User: The target is a bacterial tRNA-specific adenosine deaminase.

Target sequence: MSEVCNKHDKYMLISLEEAAKSSKDVPVGAIIVKDDKIIARACNRKELENDATSHAEILAIQEASKATGNWRLDNTSIYITLEPCPMCAAAILYSRIPNIYFGAYDPLYGALGSAMNMTEFIKFKPQIIGGIQEEECRRVLKNFFSKQRGNHE

Starting binder sequence: GLEDFLDVVEFVPREHRRAFVRGYGQVVRETGETDPARIVRAVIRSNRARRRIFRRALRRYLAAQ

Predicted complex (target, then binder):
């Protein structure tokens, strides 16, 4: 019996590596996995690209669709370091990604069970698991916000 | 904001985080409150089953300030 329960931790840590590539943006990373292979990886680029839609999730979905030649991302998993907002949650559901894993919860904009649940409005029933590597995902976000305030006291 | 929430949620046990997250967000949406301590006090009032756990988390958050 393989250690399948560790697979989600492994992929979330790789998403955190992607998050670390953000410099001006809130450090959110996303990867998309198909057949145990990473087919897409991205980080937030909203500030870098001056594009409100350049979220890690949107960029990863676009890359995966190019890599597979298909807008349907059947039989894939997405790993996101922060609970997706309504825009990204809708994009993930429209892409038919059946497995959605996220790290930190977002009480204000999280659209997969925290602030709202986008699956109530888009009829697609994925598996959704939050809290994967939650402490590490929180730490990366907290460090970013601390630096933005110049608070090292 | 999200930063304030992240500072408080650190003190909430893992098995109670989903309930805390939902309550926290709901208080913000309904009241517009920005002070994390006041938000958490409202969460405590609205979740009797987890009142003791969330009160402890609030105390630890305040002590860490």
């Amino acid at each position: 019996m393989s250690e399948v329960c560790n697979k989600h931790d492994k992929y979330m840590l790789i998403s955190l590596e992607e998050a670390a590539k953000s410099s001006k943006d809130v450090p959110v990373g996303a990867i998309i996995v198909k057949d145990d292979k990473i087919i897409a990886r991205a980080c937030n680029r909203k500030e870098l690209e001056n594009d409100a839609t350049s979220h890690a999730e949107i960029l990863a979905i676009q890359e995966a669709s190019k890599a597979t030649g298909n807008w349907r991302l059947d039989n894939t998993s997405i790993y996101i370091t922060l609970e997706p907002c309504p825009m990204c949650a809708a994009a993930i559901l429209y892409s038919r990604i059946p497995n959605i894993y996220f790290g930190a919860y977002d009480p204000l904009y999280g659209a997969l069970g925290s602030a709202m649940n986008m699956t109530e409005f888009i009829k697609f029933k994925p598996q959704i698991i939050g809290g994967i590597q939650e402490e590490e995902c929180r730490r990366v976000l907290k460090n970013f916000f601390s630096k933005q305030r110049g608070n090292h006291e | 904001g999200l930063e304030d929430f992240l500072d408080v949620v650190e003190f909430v046990p893992r098995e109670h985080r989903r309930a805390f997250v939902r309550g926290y967000g709901q208080v913000v949406r309904e009241t517009g409150e920005t002070d994390p301590a006041r938000i958490v006090r409202a969460v405590i009032r609205s979740n009797r089953a987890r009142r003791r756990i969330f009160r402890r988390a609030l105390r630890r958050y305040l002590a860490a300030q």

Reply: Every structure described here, and every gain, loss or neutral effect, is a computational estimate rather than a measurement.

User: Do Phe5 to Glu and Glu10 to Tyr make this binder stickier to the target?

Reply: No, it is predicted to be far less sticky. In the binder's first helix, Phe5 rests against target Pro107 and Glu10 forms a salt bridge with target Lys142. The substitutions trade a hydrophobic ring for a charge, and a charge for a ring. No reliable bound structure emerges, and either could be responsible.

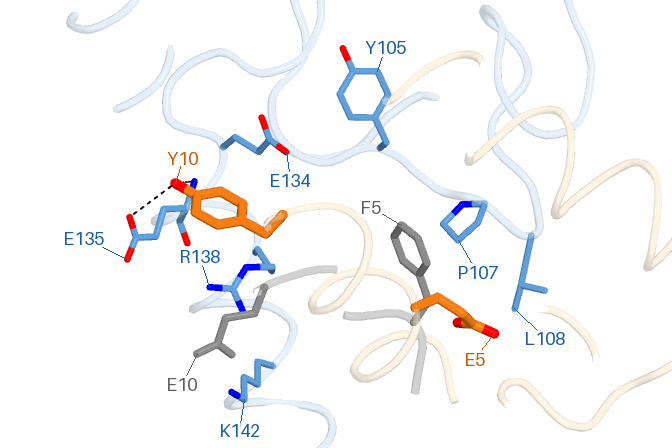
Phe5 to Glu and Glu10 to Tyr near target Pro107, Arg138 and Lys142, with old side chains gray, new ones orange and target residues blue. Only one of the repeated predictions is pictured each time, with dashes for its possible hydrogen bonds; the discussion ignores those that don't recur across predictions.

User: After Glu10 to Met and Arg18 to Leu, does the binder attach better?

Reply: No, it is expected to attach much less well. Met10 gives up the salt bridge and only grazes target Arg138. In the second helix, Arg18 lies against target Tyr105 and Gly113 and hydrogen bonds to Ser114, whereas Leu18 keeps only Tyr105. Losing polar contacts on both helices may explain the drop.

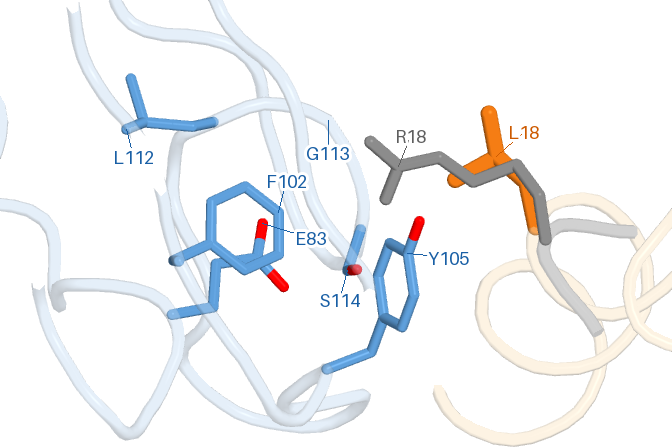
Arg18 to Leu beside target Tyr105, Gly113 and Ser114.

User: Would the binder bind better or worse after Glu3 to Met and Arg29 to Leu?

Reply: Much worse, the prediction suggests. Binder Glu3 touches target Phe145 and pairs with Arg149, while binder Arg29, in the second helix, meets target Ala115. With both charges replaced by hydrophobic groups, the binder has no dependable placement, so neither loss can be traced in detail.

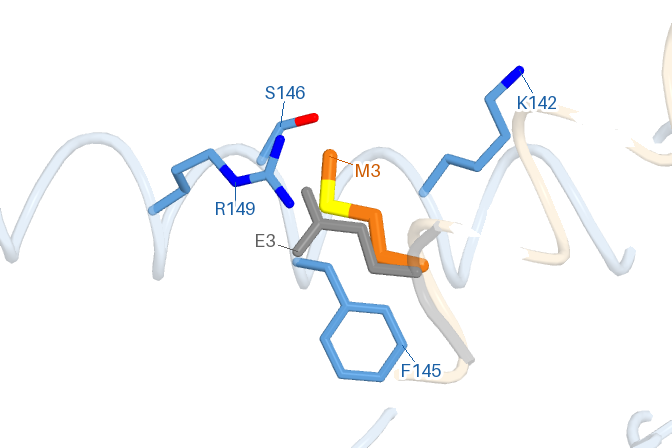
Glu3 to Met near target Lys142, Phe145 and Arg149.

User: Is this binder improved by Leu2 to Met and Glu3 to Asp?

Reply: It appears not; predicted binding hardly changes. Met2 keeps leucine's contacts with target Asp106 and Phe145 and adds Pro107. The shorter Asp3 still reaches target Phe145 and Arg149, and binder Arg14 gains a salt bridge with target Glu134. Both substitutions preserve the local chemistry, which may be why they are tolerated. Neither is kept.

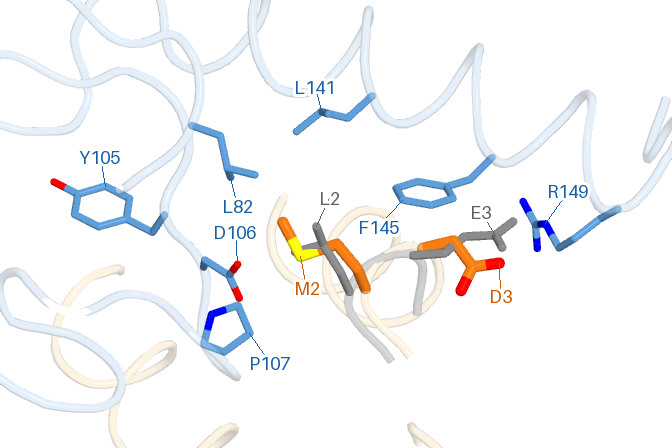
Leu2 to Met and Glu3 to Asp among target Asp106, Pro107, Phe145 and Arg149.

User: Are Glu3 to Leu and Phe5 to Tyr expected to increase affinity?

Reply: No; little change is expected. Tyr5 keeps an aromatic ring on target Pro107. Leu3 cannot form a salt bridge, but it nestles against target Lys142, Phe145 and Arg149, and binder Asp4 takes over the pairing with Arg149. An acid at position 3 therefore seems dispensable here. The parent sequence, the best so far, is still the starting one.

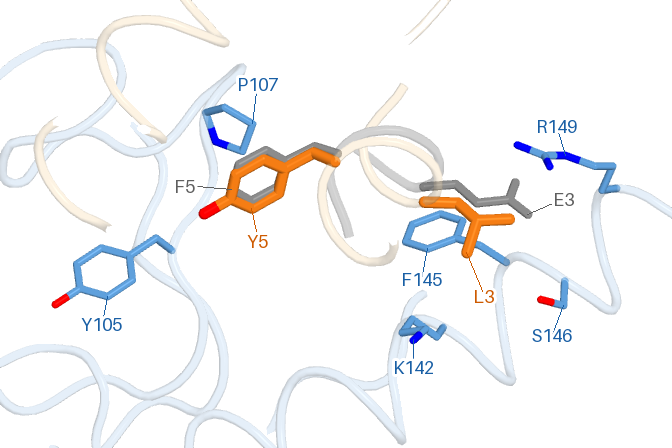
Glu3 to Leu and Phe5 to Tyr near target Pro107, Phe145 and Arg149.

User: Is the effect of Leu2 to His and Gly25 to Gln on affinity positive, negative or null?

Reply: Strongly negative, as computed, with no trustworthy complex. Binder Leu2 sits against target Asp106 and Phe145, where a polar histidine ring may fit poorly. Gly25, in the second helix, only brushes target Pro107, and glutamine adds bulk there. The two effects cannot be separated.

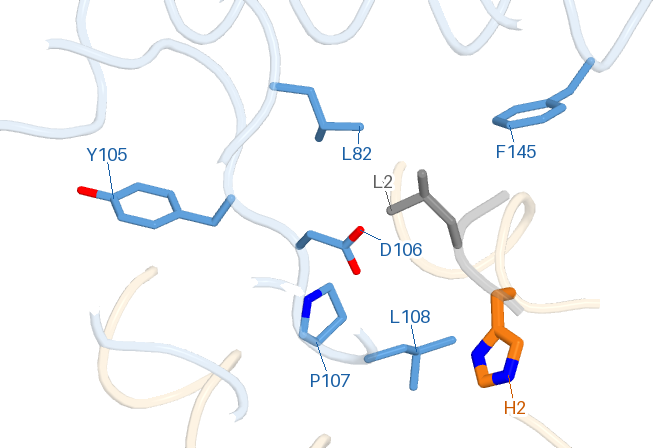
Leu2 to His near target Leu82, Asp106 and Phe145, with the variant laid onto the earlier design's pose.

User: Do Phe5 to Ala and Arg22 to Lys make the binder stickier?

Reply: No, far less sticky in the prediction, which cannot settle on a binding position. Alanine removes the ring that covers target Pro107, while lysine keeps the charge of the arginine beside target Ser114. The ring is the likelier loss, though this step does not isolate it.

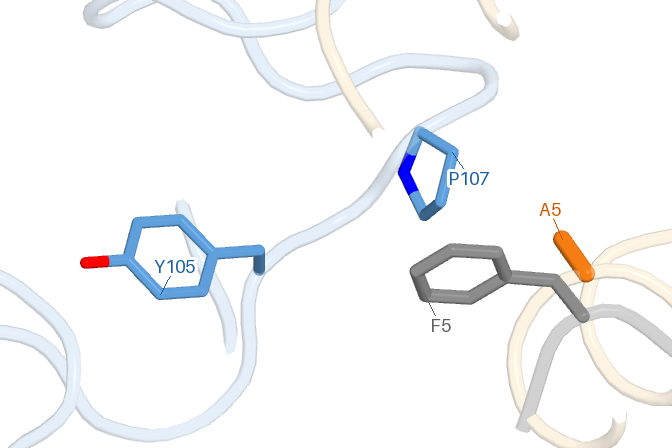
Phe5 to Ala beside target Tyr105 and Pro107.

User: Does the binder attach better with Arg18 to Leu and Arg29 to Phe?

Reply: No, modelled attachment is much weaker, and the bound arrangement is uncertain. Leu18 cannot make arginine's hydrogen bond to target Ser114, and Phe29 puts a rigid ring in place of the flexible chain beside target Ala115. Both positions have now fared badly twice with hydrophobic replacements, always alongside another substitution.

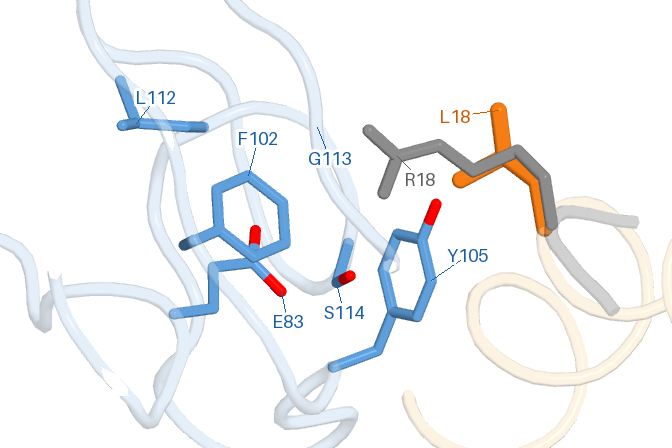
Arg18 to Leu near target Tyr105, Leu112, Gly113 and Ser114.

User: Would binding be better or worse after Arg18 to His and Gly25 to Arg?

Reply: Neither, it is predicted to be similar, although the binder shifts. His18 loses arginine's contacts and only skims target Glu134, while Arg25 lies along target Tyr105 and Pro107 and hydrogen bonds to Ser114. Binder Glu10 and Arg17 lose their salt bridges, but Asp7 gains one with target Arg149. The gains may offset the losses, and position 25 can evidently hold a long side chain in this arrangement. The parent sequence stays.

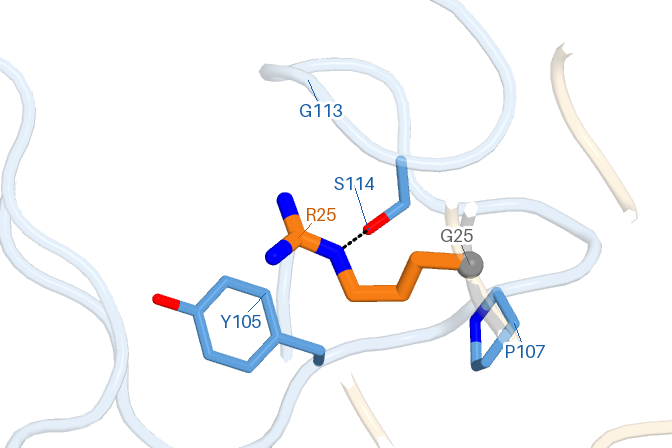
Gly25 to Arg beside target Tyr105, Pro107 and Ser114, with the old binder laid onto the new pose.

User: Is the binder improved by Glu3 to Asp and Val21 to Ser?

Reply: It appears so; predicted binding improves. In the second helix, Val21 touches target Tyr105, Pro107 and Ser114. Ser21 stays against the first two, and its hydroxyl allows a hydrogen bond to Ser114. Asp3 retains target Phe145 and Arg149. Elsewhere, binder Leu2 reaches target Leu82, and binder Leu6 and Glu10 make a backbone hydrogen bond and a salt bridge, respectively, with target Arg138.

Since Asp3 brings no gain when paired with Met2, serine is a plausible contributor, but it is not tested alone. Both substitutions enter the parent sequence.

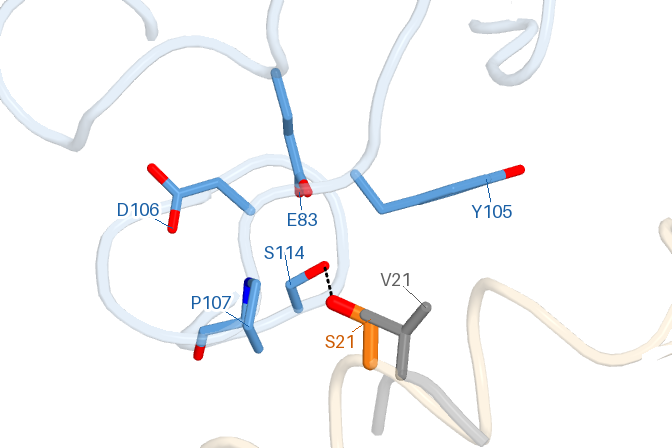
Val21 to Ser beside target Tyr105, Pro107 and Ser114.

User: Are Leu2 to Val and Arg17 to Glu expected to increase affinity?

Reply: No; a large decrease is expected, with no convincing bound structure. The shorter valine may not span target Leu82, Asp106 and Phe145 as leucine does. Binder Arg17, in the second helix, leans on target Tyr105 and pairs with Glu134, so reversing its charge would probably turn attraction into repulsion.

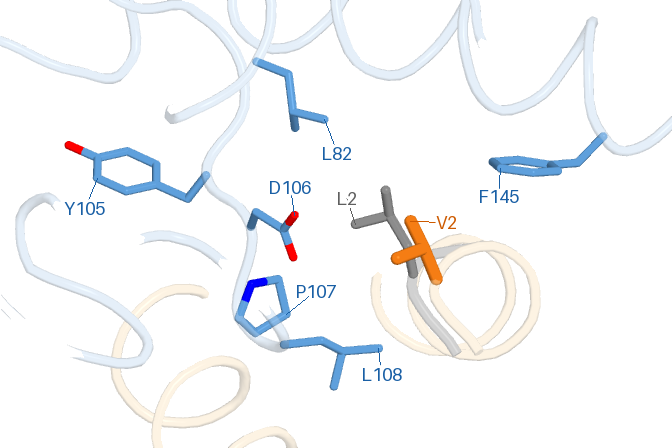
Leu2 to Val among target Leu82, Asp106 and Phe145.

User: Is the effect of Asp3 to Glu and Phe5 to Leu positive, negative or null?

Reply: Sharply negative in the prediction, and the binder's placement becomes unreliable. Glu3 restores the starting residue, which can pair with target Arg149, so suspicion falls more on Leu5. In the parent sequence, Phe5 contacts both target Tyr105 and Pro107, and leucine, though hydrophobic, lacks its flat aromatic face.

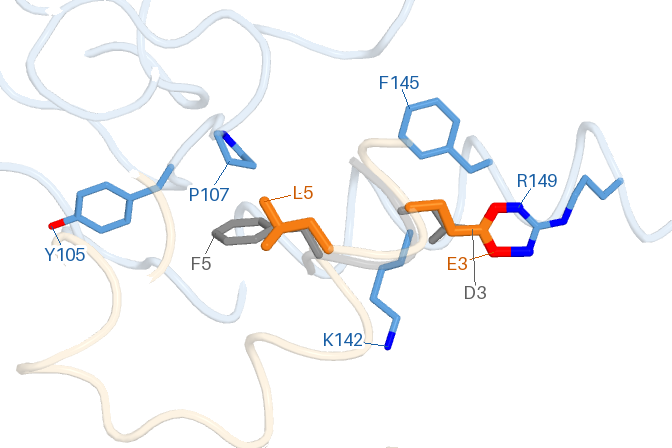
Asp3 to Glu and Phe5 to Leu near target Tyr105, Pro107, Phe145 and Arg149.

User: Do Glu10 to Gln and Arg18 to Gln make the binder stickier?

Reply: Yes, it is predicted to be stickier. In the parent sequence, Glu10 pairs with target Arg138 but also sits near the negatively charged Glu135. Neutral Gln10 stays against Arg138 and hydrogen bonds to it, presumably without that repulsion. Binder Arg18 by now touches only target Tyr105, while Gln18 adds Gly113 and a hydrogen bond to the backbone of Leu112. Binder Asp3 also gains a salt bridge and a backbone hydrogen bond with target Lys142. The glutamines share the credit, and both are carried forward.

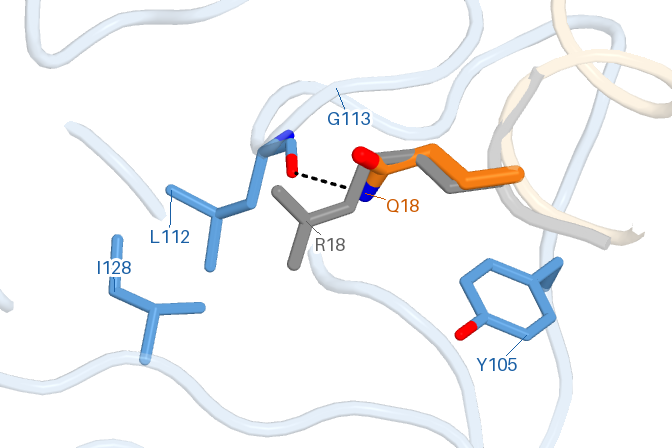
Arg18 to Gln beside target Tyr105, Leu112 and Gly113.

User: After Asp3 to Gln and Ser21 to Tyr, does the binder attach better?

Reply: No, it is expected to attach far less well, and no credible complex is found. Gln3 lacks the charge that pairs with target Lys142 and Arg149. Tyr21 puts a large ring where serine fits against target Tyr105 and bonds to Ser114. Crowding is plausible, especially as an uncharged residue at position 3 is tolerated in an earlier step.

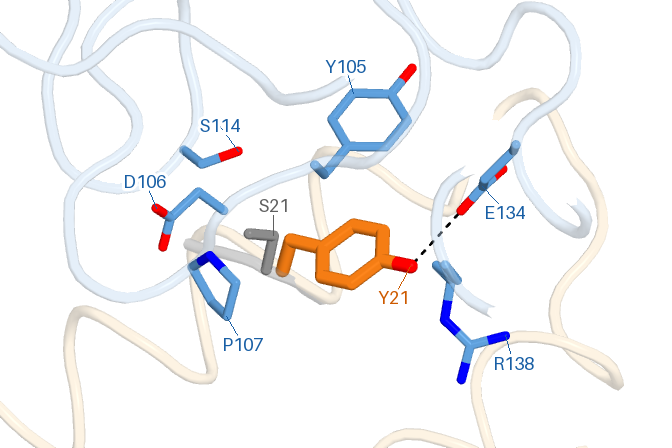
Ser21 to Tyr near target Tyr105, Pro107 and Ser114.

User: Would the binder bind better or worse after Leu2 to Ile and Tyr24 to Lys?

Reply: Far worse, according to the model, which leaves its position unresolved. Isoleucine branches closer to the backbone than leucine and may fit less well among target Leu82, Asp106 and Phe145. Lys24 replaces a second-helix ring that rests on target Pro107 with a flexible, charged chain. Either could be costly.

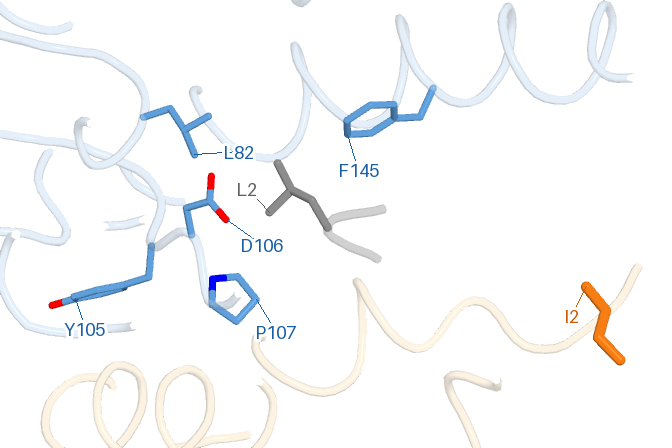
Leu2 to Ile near target Leu82, Asp106 and Phe145, with the variant laid onto the earlier design's pose.

User: Is the binder improved by Phe5 to Lys and Gln18 to Lys?

Reply: It appears not; predicted binding worsens greatly, without a dependable bound structure. Lys5 removes the ring from target Tyr105 and Pro107, and Lys18 removes the amide from beside the target's Leu112 backbone. The result fits a preference for an aromatic at position 5, though Lys18 may contribute.

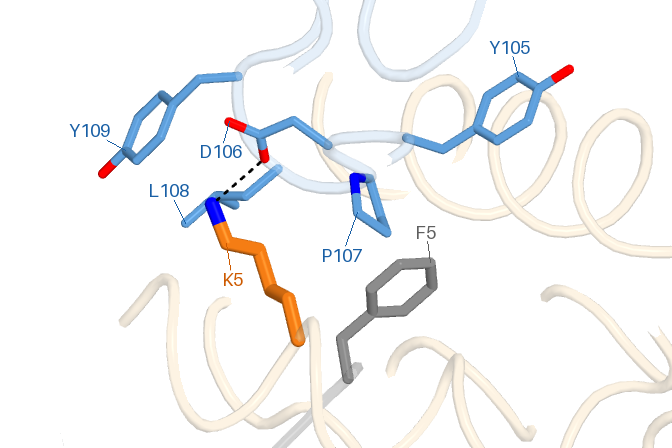
Phe5 to Lys near target Tyr105, Pro107 and Leu108.

User: Which design comes out best overall?

Reply: The one combining Glu3 to Asp, Glu10 to Gln, Arg18 to Gln and Val21 to Ser. It is predicted to bind far better than the starting binder, with a confidently modelled interface.

Final binder sequence: GLDDFLDVVQFVPREHRQAFSRGYGQVVRETGETDPARIVRAVIRSNRARRRIFRRALRRYLAAQ

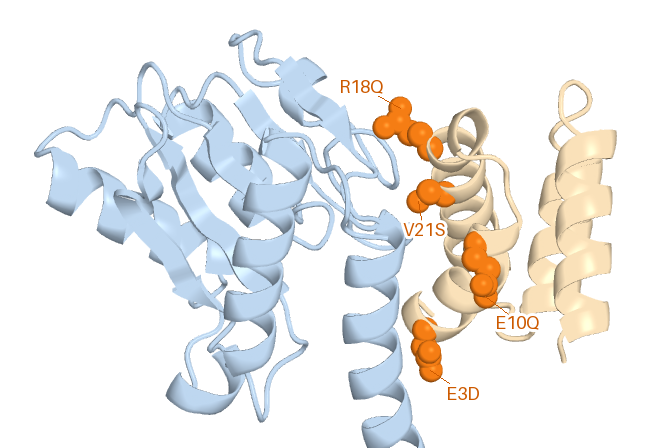
The whole final complex, with the target pale blue, the binder pale orange and the side chains that differ from the start as orange spheres.

User: What does this target want from a binder?

Reply: The predictions favor two helices that cover the target's loop around Tyr105 and Pro107 and its helical face from Glu134 to Arg149. Because every step pairs two substitutions, single-position preferences are inferences.

On the binder's first helix, they favor leucine or methionine at position 2 against target Phe145, phenylalanine or tyrosine at 5 against target Pro107, and leucine at 6 against target Leu141 and its neighbors. Asp3 and Asp7 complement target Lys142, with Asp3 also reaching Arg149, while neutral Gln10 suits target Arg138 beside the acidic Glu135.

On the second helix, they favor Arg17 opposite target Glu134, Gln18 by the target's Leu112 backbone, and a small, hydrogen-bonding Ser21 by target Ser114. The best design also retains Tyr24, Val28 and Arg29 against target Pro107, Leu108 and Ala115, respectively.

The predictions argue against nonaromatic residues at binder position 5 and against histidine, valine or isoleucine at 2. More tentatively, they advise avoiding an acid at 17, leucine or lysine at 18, a bulky ring at 21, lysine at 24 and hydrophobic replacements at 10 or 29.